# Editing a helical minibinder against a UPF0033 domain protein

A methionine, with its flexible, sulfur-containing side chain, sits at the centre of the site examined here. It belongs to a helix of the target, a UPF0033 domain-containing protein from Gammaproteobacteria, and lies in a hydrophobic patch edged by charged residues. The binder is an 86-residue minibinder. All structures and outcomes are computed rather than measured, and real binding may differ.

Target: MMWFFGKKPARQSVTVKCEGRVVDIHELGSIHIQVSIDCRGAVCPRPQMLTMKALDQMQEGEVVELLVDNPGSAEAIPAMTLTLGSFHLATIRETDYWSIYLRKGATDSTGQT

Starting binder: SKEKIYERFLYEFKELRKAGYSPESDEVAIAFADFILDNNLSDDDVDELKDFLEDVFEESPDEVEEFQALFLVKKARRFLKIKRNQ

In silico complex, binder last:
């Protein structure tokens, strides 16, 4: 269906801007989410790419939520937090996917130390 | 010209992948940080390098290559920051 309108389909992910949505995480309490990326159905490295690009556009202290159903992505995203200037807050296993929460730290491109 | 420096970055990255090196390793990132230093690229120039790579890979279906290139820039930048502060 997405393939027949003469347009190349977008990659299998949806970025949703969450204008201050709050998520309650059992051991972390209430966390404000600034960006949510639904990467279910996407394969490596698309979830990792979108995470990296989203963090580039975020302010220090903001939180991104990633939804992934690819086990490789669920492992890889927390593993790359140091390089991405971010902190892994939590990975929550849902029934058939993971919800991953990262907080933006200091960034090279914004002049923050 | 700085665009020729960016093209050299891309060329060396592609050759590194062909030779079977891991673009995600610290060793590779340190070598590319040295490349950035040797060519006197500022932080703004490295942002421009990132934009250059994004433009190049927009025409390419190889998402693995695109990810590895952009991740390498970020990792090299982290080592560059360390080198400049020491």
């Amino acid at each position: 269906m997405m393939w027949f309108f003469g347009k190349k389909p977008a990659r299998q992910s949806v970025t949703v801007k969450c204008e201050g949505r709050v998520v309650d995480i059992h051991e972390l309490g209430s966390i404000h989410i600034q960006v949510s990326i639904d990467c279910r159905g996407a394969v490596c490295p698309r979830p990792q790419m979108l995470t990296m690009k989203a963090l580039d556009q975020m302010q220090e202290g903001e939180v991104v939520e990633l939804l992934v159903d690819n086990p490789g992505s669920a492992e890889a995203i927390p593993a790359m937090t140091l390089t991405l200037g971010s902190f892994h807050l939590a990975t929550i296993r849902e029934t058939d996917y993971w919800s991953i929460y990262l907080r933006k730290g200091a960034t090279d491109s914004t002049g923050q130390t | 010209s700085k665009e020729k420096i960016y093209e050299r970055f891309l060329y060396e990255f592609k050759e590194l992948r062909k030779a079977g090196y891991s673009p995600e390793s610290d060793e590779v990132a340190i070598a590319f940080a040295d490349f950035i230093l040797d060519n006197n690229l500022s932080d703004d120039d490295v942002d421009e390098l990132k934009d250059f790579l994004e433009d190049v890979f927009e025409e390419s279906p190889d998402e693995v290559e695109e990810f590895q290139a952009l991740f390498l820039v970020k990792k090299a930048r982290r080592f560059l920051k360390i080198k400049r502060n020491q």

The binder initially lays its fourth helix across this methionine, target Met52. Each step edits the parent, meaning the best binder so far.

## 1. Phe67→Ile

Binder Phe67, in helix 4, rests against target Pro45, Gln48, Met49, Met52 and Met80. If it becomes isoleucine, the binder is predicted to bind far worse. No reliable binding position emerges, probably because a shorter, branched side chain cannot span the surface that the ring covers.

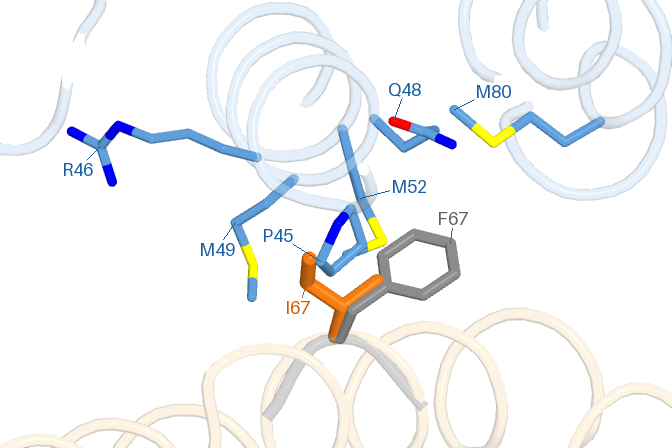
Phe67→Ile overlaid on the parent's pose, with the old side chain gray, the new one orange, and target residues including Pro45, Met49 and Met52 blue. These views use one predicted model apiece and draw its polar contacts as dashes; the description keeps to bonds found in a majority of the models.

## 2. Glu63→Lys

Binder Glu63, in helix 4, touches target Pro45 and forms a salt bridge with Arg46. If it were lysine, modelled binding would be severely compromised. The complex becomes uncertain, plausibly because reversing the charge turns attraction to Arg46 into repulsion.

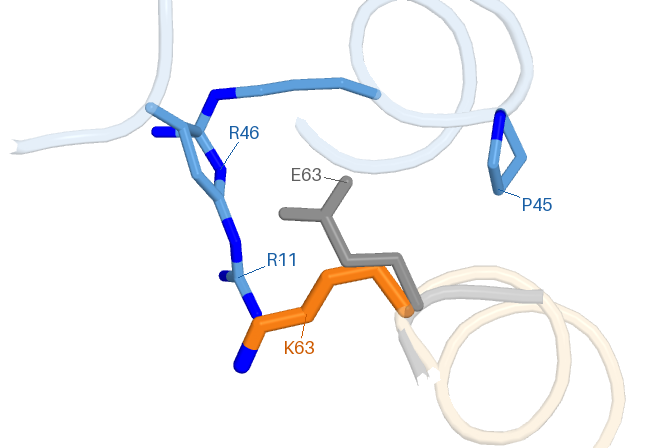
Glu63→Lys overlaid on the parent's pose, beside target Arg11, Pro45 and Arg46.

## 3. Phe67→Ser

Here serine replaces the binder ring that lies between target Pro45 and the methionines. Predicted binding is greatly diminished. The binder finds no dependable placement, and a small polar side chain would likely leave this hydrophobic surface uncovered.

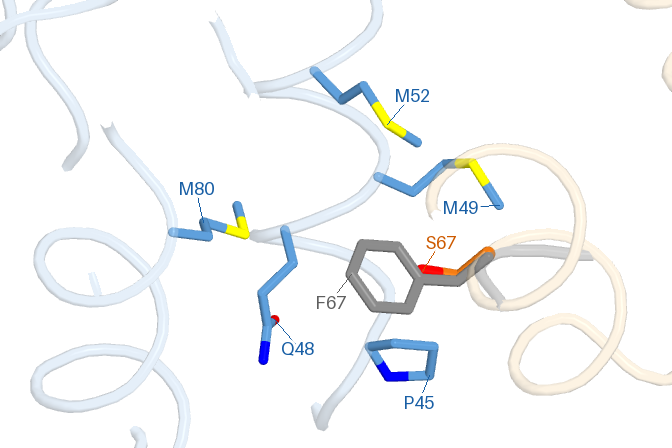
Phe67→Ser overlaid on the parent's pose, among target Pro45, Gln48, Met49, Met52 and Met80.

## 4. Arg78→Leu

Binder Arg78, further along helix 4, leans on target Leu82. For the leucine variant, predicted affinity rises, and it becomes the parent. Leu78 meets the same residue, so the gain may come from giving a nonpolar neighbour an uncharged partner.

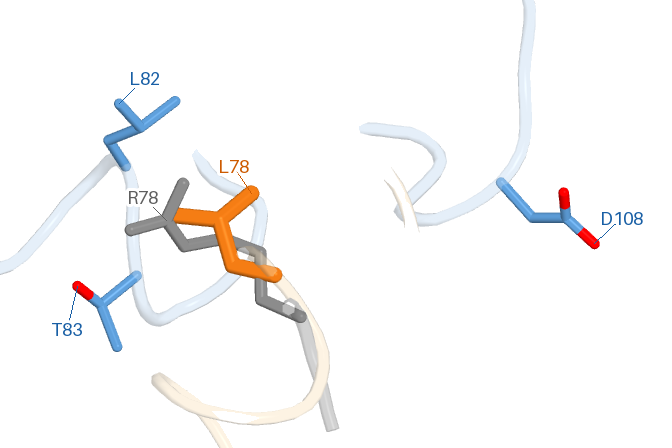
Arg78→Leu beside target Leu82, Thr83 and Asp108.

## 5. Glu66→Asp + Phe71→Met

In binder helix 4, Glu66 touches target Met49 and pairs with Lys53, while Phe71 covers target Met52, Met80, Thr83 and Leu84. Following these edits, the modelled complex is much less stable. Its geometry is unresolved. Aspartate may fall short of Lys53, and methionine lacks the ring's broad face, but the two effects cannot be separated.

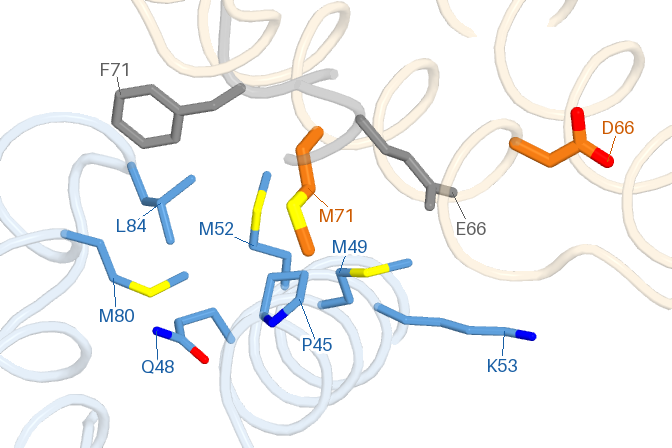
Glu66→Asp + Phe71→Met with target residues including Met49, Met52, Lys53 and Met80.

## 6. Lys50→Arg + Leu70→Pro + Phe71→Ile + Leu78→Gly

Binder Lys50, in helix 3, grazes target Asp56. In helix 4, Leu70 touches target Met52, Phe71 covers the hydrophobic patch and Leu78 meets target Leu82. The prediction for this set is that binding is sharply down. No clear interface remains. Proline and glycine both tend to destabilize helices, which could compound the loss of the ring.

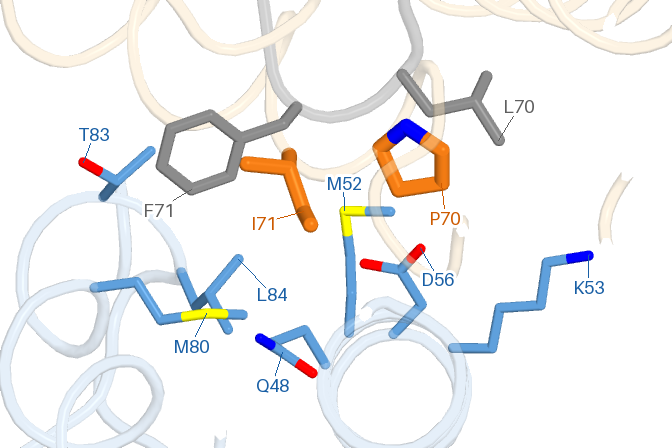
Leu70→Pro + Phe71→Ile overlaid on the parent's pose, near target Met52, Met80, Thr83 and Leu84.

## 7. Val64→Tyr + Phe67→Met + Lys75→Asn

Along binder helix 4, Val64 touches target Pro45, Phe67 reaches from that proline to the methionines, and Lys75 lies against target Thr83. If all three are edited, the binder is expected to bind far worse. It cannot be placed reliably. Loss of the Phe67 ring could suffice, as in steps 1 and 3, though the other edits may contribute.

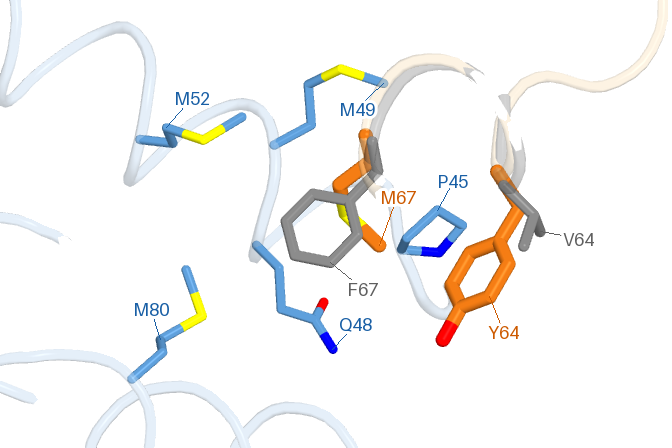
Val64→Tyr + Phe67→Met overlaid on the parent's pose, near target Pro45, Met49 and Met52.

## 8. Lys50→Glu + Asp62→Asn

Binder Lys50 only brushes target Asp56, and binder Asp62, in a loop, has no lasting target contact. If both edits were made, binding would be expected to improve, so they are carried forward. The binder shifts on the target, yet neither new residue touches it consistently. The contacts do not explain the gain.

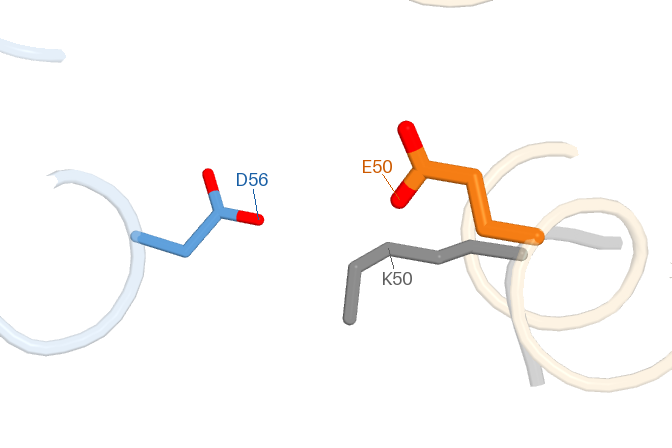
Lys50→Glu near target Asp56.

## 9. Arg17→Ala + Ile30→Asn + Pro61→Gly

This step examines binder positions in helix 1, helix 2 and a loop, none in steady contact with the target. Computed binding is greatly diminished, and the docking becomes uncertain. An indirect effect on the binder's fold, such as a looser loop, is possible.

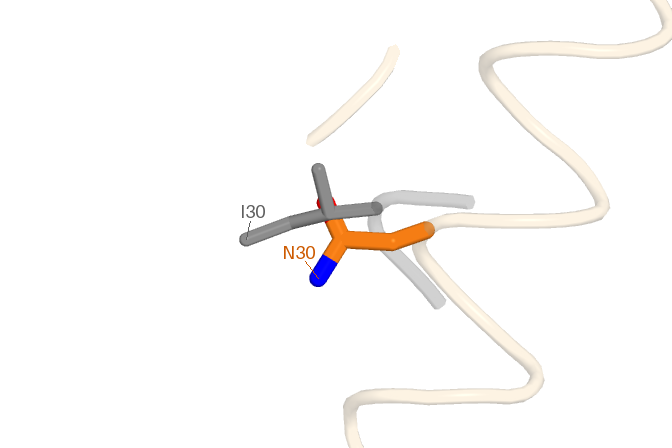
Ile30→Asn overlaid on the parent's pose, with no target residue close enough to draw.

## 10. Lys14→Arg

Binder Lys14, in helix 1, lies outside the interface. For the arginine variant, predicted affinity stays about level, and the parent is kept. Arginine preserves the charge and also makes no lasting target contact, which likely accounts for the result.

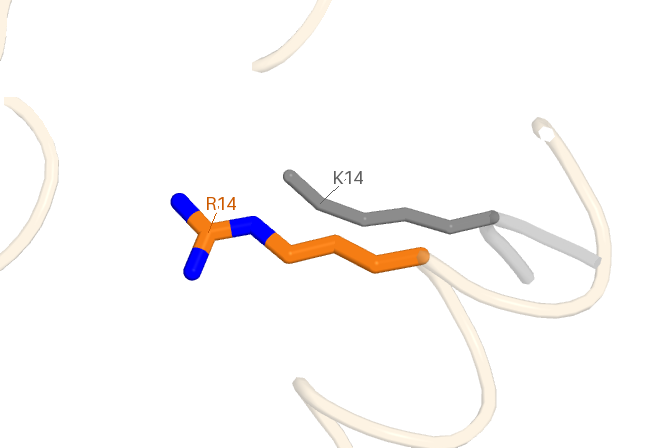
Lys14→Arg, with no target residue within drawing range.

## 11. Phe67→Leu

Binder Phe67 still sits against target Pro45, Gln48 and the methionines. Following its replacement by leucine, the predicted complex is far less stable. No convincing arrangement is found, suggesting that this position needs the ring's size and flat shape as well as hydrophobicity.

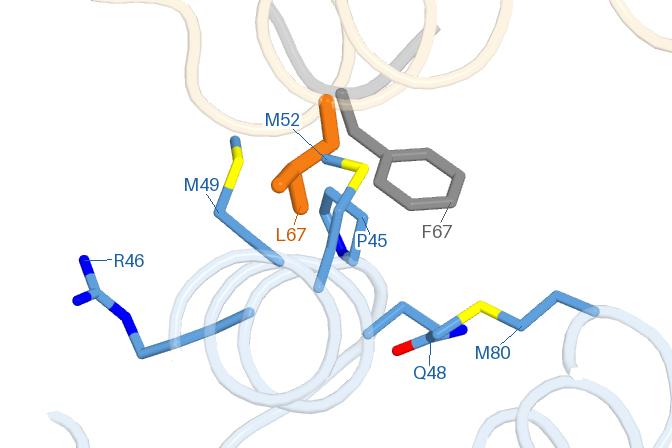
Phe67→Leu overlaid on the parent's pose, near target Pro45, Met49, Met52 and Met80.

## 12. Glu66→Ser + Phe67→Tyr + Lys74→Phe + Lys81→Leu

In binder helix 4, Glu66 pairs with target Lys53 and Phe67 occupies the hydrophobic patch. Binder Lys74 lies along target Met52 and Leu84 and pairs with Asp56, while binder Lys81 skims target Asp108. The computed call is that binding is steeply down. The interface is undefined. Lost salt bridges and a tyrosine hydroxyl in nonpolar surroundings are both plausible causes.

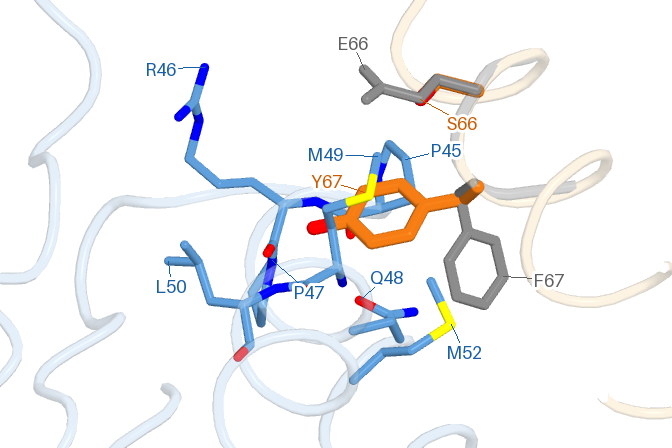
Glu66→Ser + Phe67→Tyr overlaid on the parent's pose, near target Pro45, Gln48, Met49 and Met52.

## 13. Glu66→Asp + Lys74→Asn + Leu78→Lys + Ile82→Met

Binder Glu66 and Lys74 pair with target Lys53 and Asp56. Later in the helix, Leu78 lightly touches target Leu82 and Thr83, and binder Ile82 has no steady target partner. If these edits are made, the binder is predicted to bind far worse. It has no trustworthy placement, perhaps because shorter side chains at 66 and 74 give up both salt bridges.

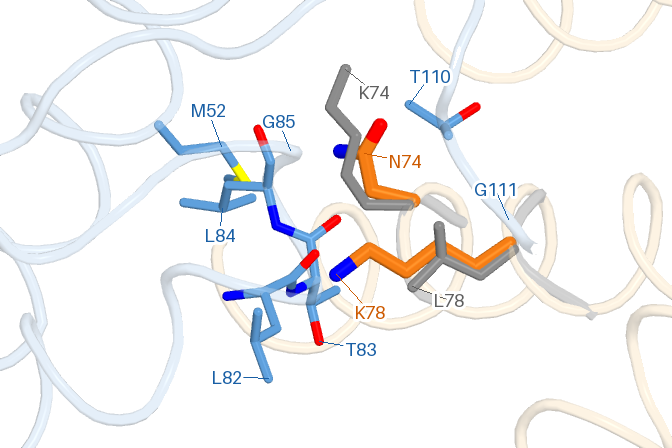
Lys74→Asn + Leu78→Lys overlaid on the parent's pose, near target Met52, Leu82, Thr83 and Leu84.

## 14. Lys4→Phe + Glu12→Ile + Ile36→Leu + Lys81→Arg

Binder Lys4 and Glu12 in helix 1 and Ile36 in helix 2 are outside the interface, while Lys81 grazes target Asp108. With these edits, modelled binding would be improved, and the variant becomes the parent. The binder repositions, and of the new residues only Arg81 reaches the target, just brushing Thr107. These contacts offer no clear explanation.

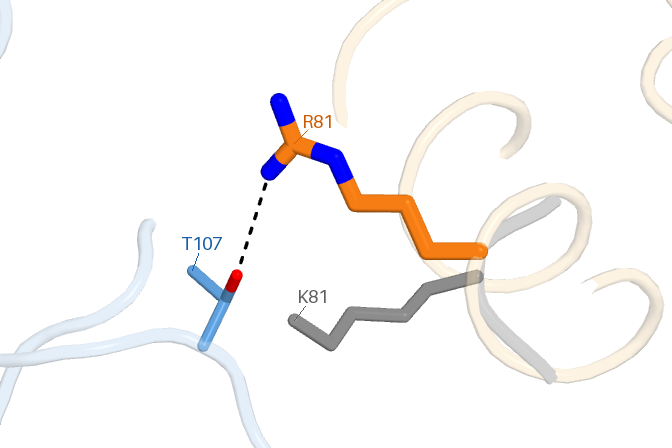
Lys81→Arg near target Thr107, with the previous binder overlaid on the new pose.

## 15. Ala31→Ile

Here isoleucine replaces binder Ala31, a helix 2 residue with no persistent target contact. Predicted binding is essentially unaffected, and the parent stands. Ile31 also stays off the interface, where its extra bulk is apparently tolerated.

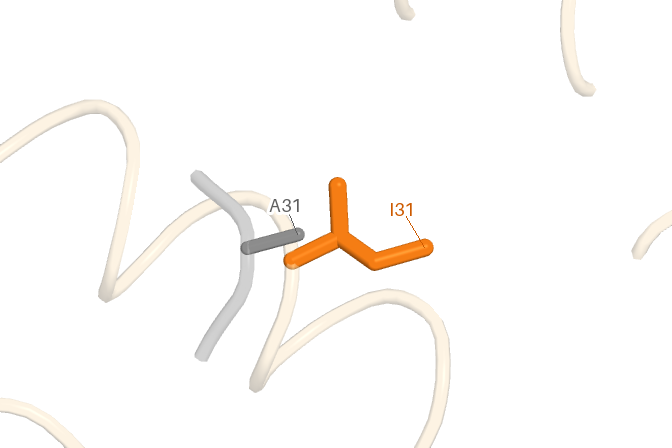
Ala31→Ile, with no target residue near enough to show.

## 16. Ala29→Gly + Ile30→Asn + Val64→Trp

Binder Ala29 and Ile30, in helix 2, make no steady target contact, whereas Val64 touches target Pro45. For this variant, predicted affinity rises, and all three edits are kept. The binder shifts, and Trp64 covers target Cys44 as well as Pro45. The larger ring is a plausible source of the gain, though it is not tested alone. Asn30, also present in step 9, is evidently acceptable in this setting.

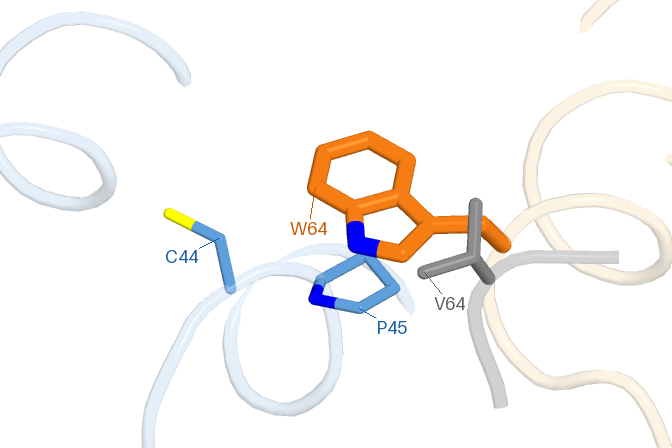
Val64→Trp beside target Cys44 and Pro45.

## 17. Gly29→Ala + Asp44→Lys + Glu54→Ser + Leu78→Arg

Binder Gly29 in helix 2 and Asp44 in helix 3 lack steady target contacts. Binder Glu54, in helix 3, now pairs with target Lys53, and Leu78 skims target Leu82 and Thr83. Following these edits, the modelled complex is less stable.

Ser54 loses the salt bridge, while Arg78 settles against target Leu82. Elsewhere, binder Glu63 and Lys75 lose their close packing with target Arg46 and Thr83, respectively. The missing bridge may matter, as may reversing step 4.

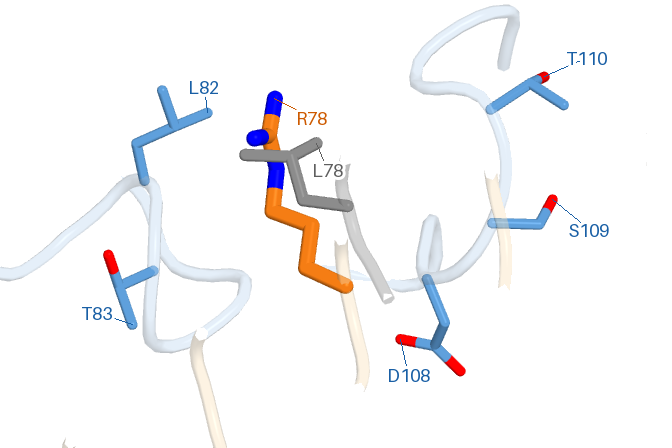
Leu78→Arg near target Leu82, Thr83 and Asp108.

## 18. Glu66→Asp + Lys75→Leu + Arg81→Lys

Binder Glu66 touches target Met49 and pairs with Lys53, and binder Lys75 rests on target Thr83. Binder Arg81 now hydrogen-bonds to the backbone of target Thr107 and lies against Asp108. The prediction here is that binding is down.

Asp66 keeps Met49 but loses the salt bridge, Leu75 keeps Thr83, and Lys81 merely brushes target Thr107 and Thr110. Binder Leu70 gains contact with target Met49, while binder Glu63 loses its packing against target Arg46. The shorter reach of aspartate and the loss of arginine's hydrogen bond are likely contributors.

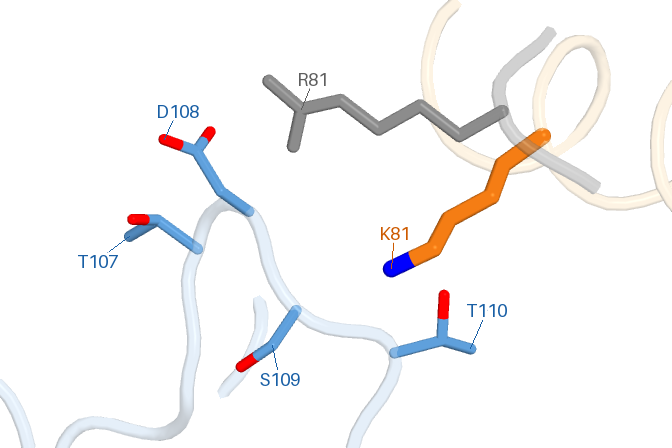
Arg81→Lys near target Thr107, Asp108, Ser109 and Thr110.

## The final design and what the target favors

The best design is that of step 16, which is predicted to bind far better than the starting binder. It carries Lys4→Phe + Glu12→Ile + Ala29→Gly + Ile30→Asn + Ile36→Leu + Lys50→Glu + Asp62→Asn + Val64→Trp + Arg78→Leu + Lys81→Arg.

Final binder: SKEFIYERFLYIFKELRKAGYSPESDEVGNAFADFLLDNNLSDDDVDELEDFLEDVFEESPNEWEEFQALFLVKKARLFLRIKRNQ

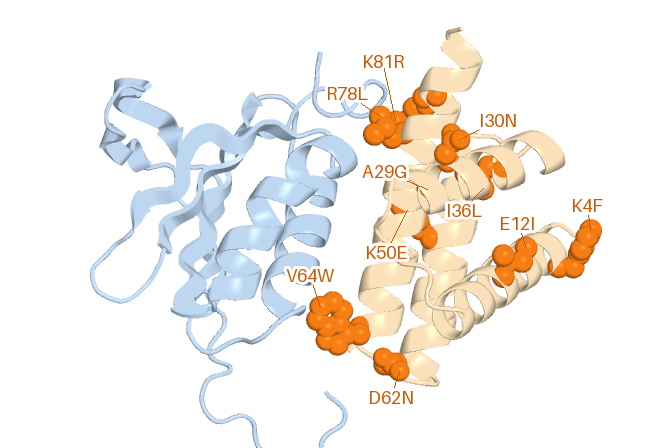
The final complex, with the target pale blue, the binder pale orange, and side chains that differ from the start as orange spheres.

The predictions favor a helix that presents Phe67, Leu70 and Phe71 to the patch around target Met52. The evidence is strongest for phenylalanine at 67, where isoleucine, leucine and serine each cause a large predicted loss on their own. At the margins, leucine is favored over arginine at 78, and tryptophan at 64, tested only with other edits, extends coverage to target Cys44.

Around this core, the favored design matches the target's charges with long side chains: binder Glu63 with target Arg46, Glu54 and Glu66 with target Lys53, and Lys74 with target Asp56. Binder Arg81 adds a hydrogen bond to the backbone of target Thr107. The predictions argue against replacing Phe67 or putting a positive charge at 63. From combined edits, and so less certainly, they also argue against removing the Phe71 ring, shortening the salt-bridging side chains, or placing proline or glycine in helix 4.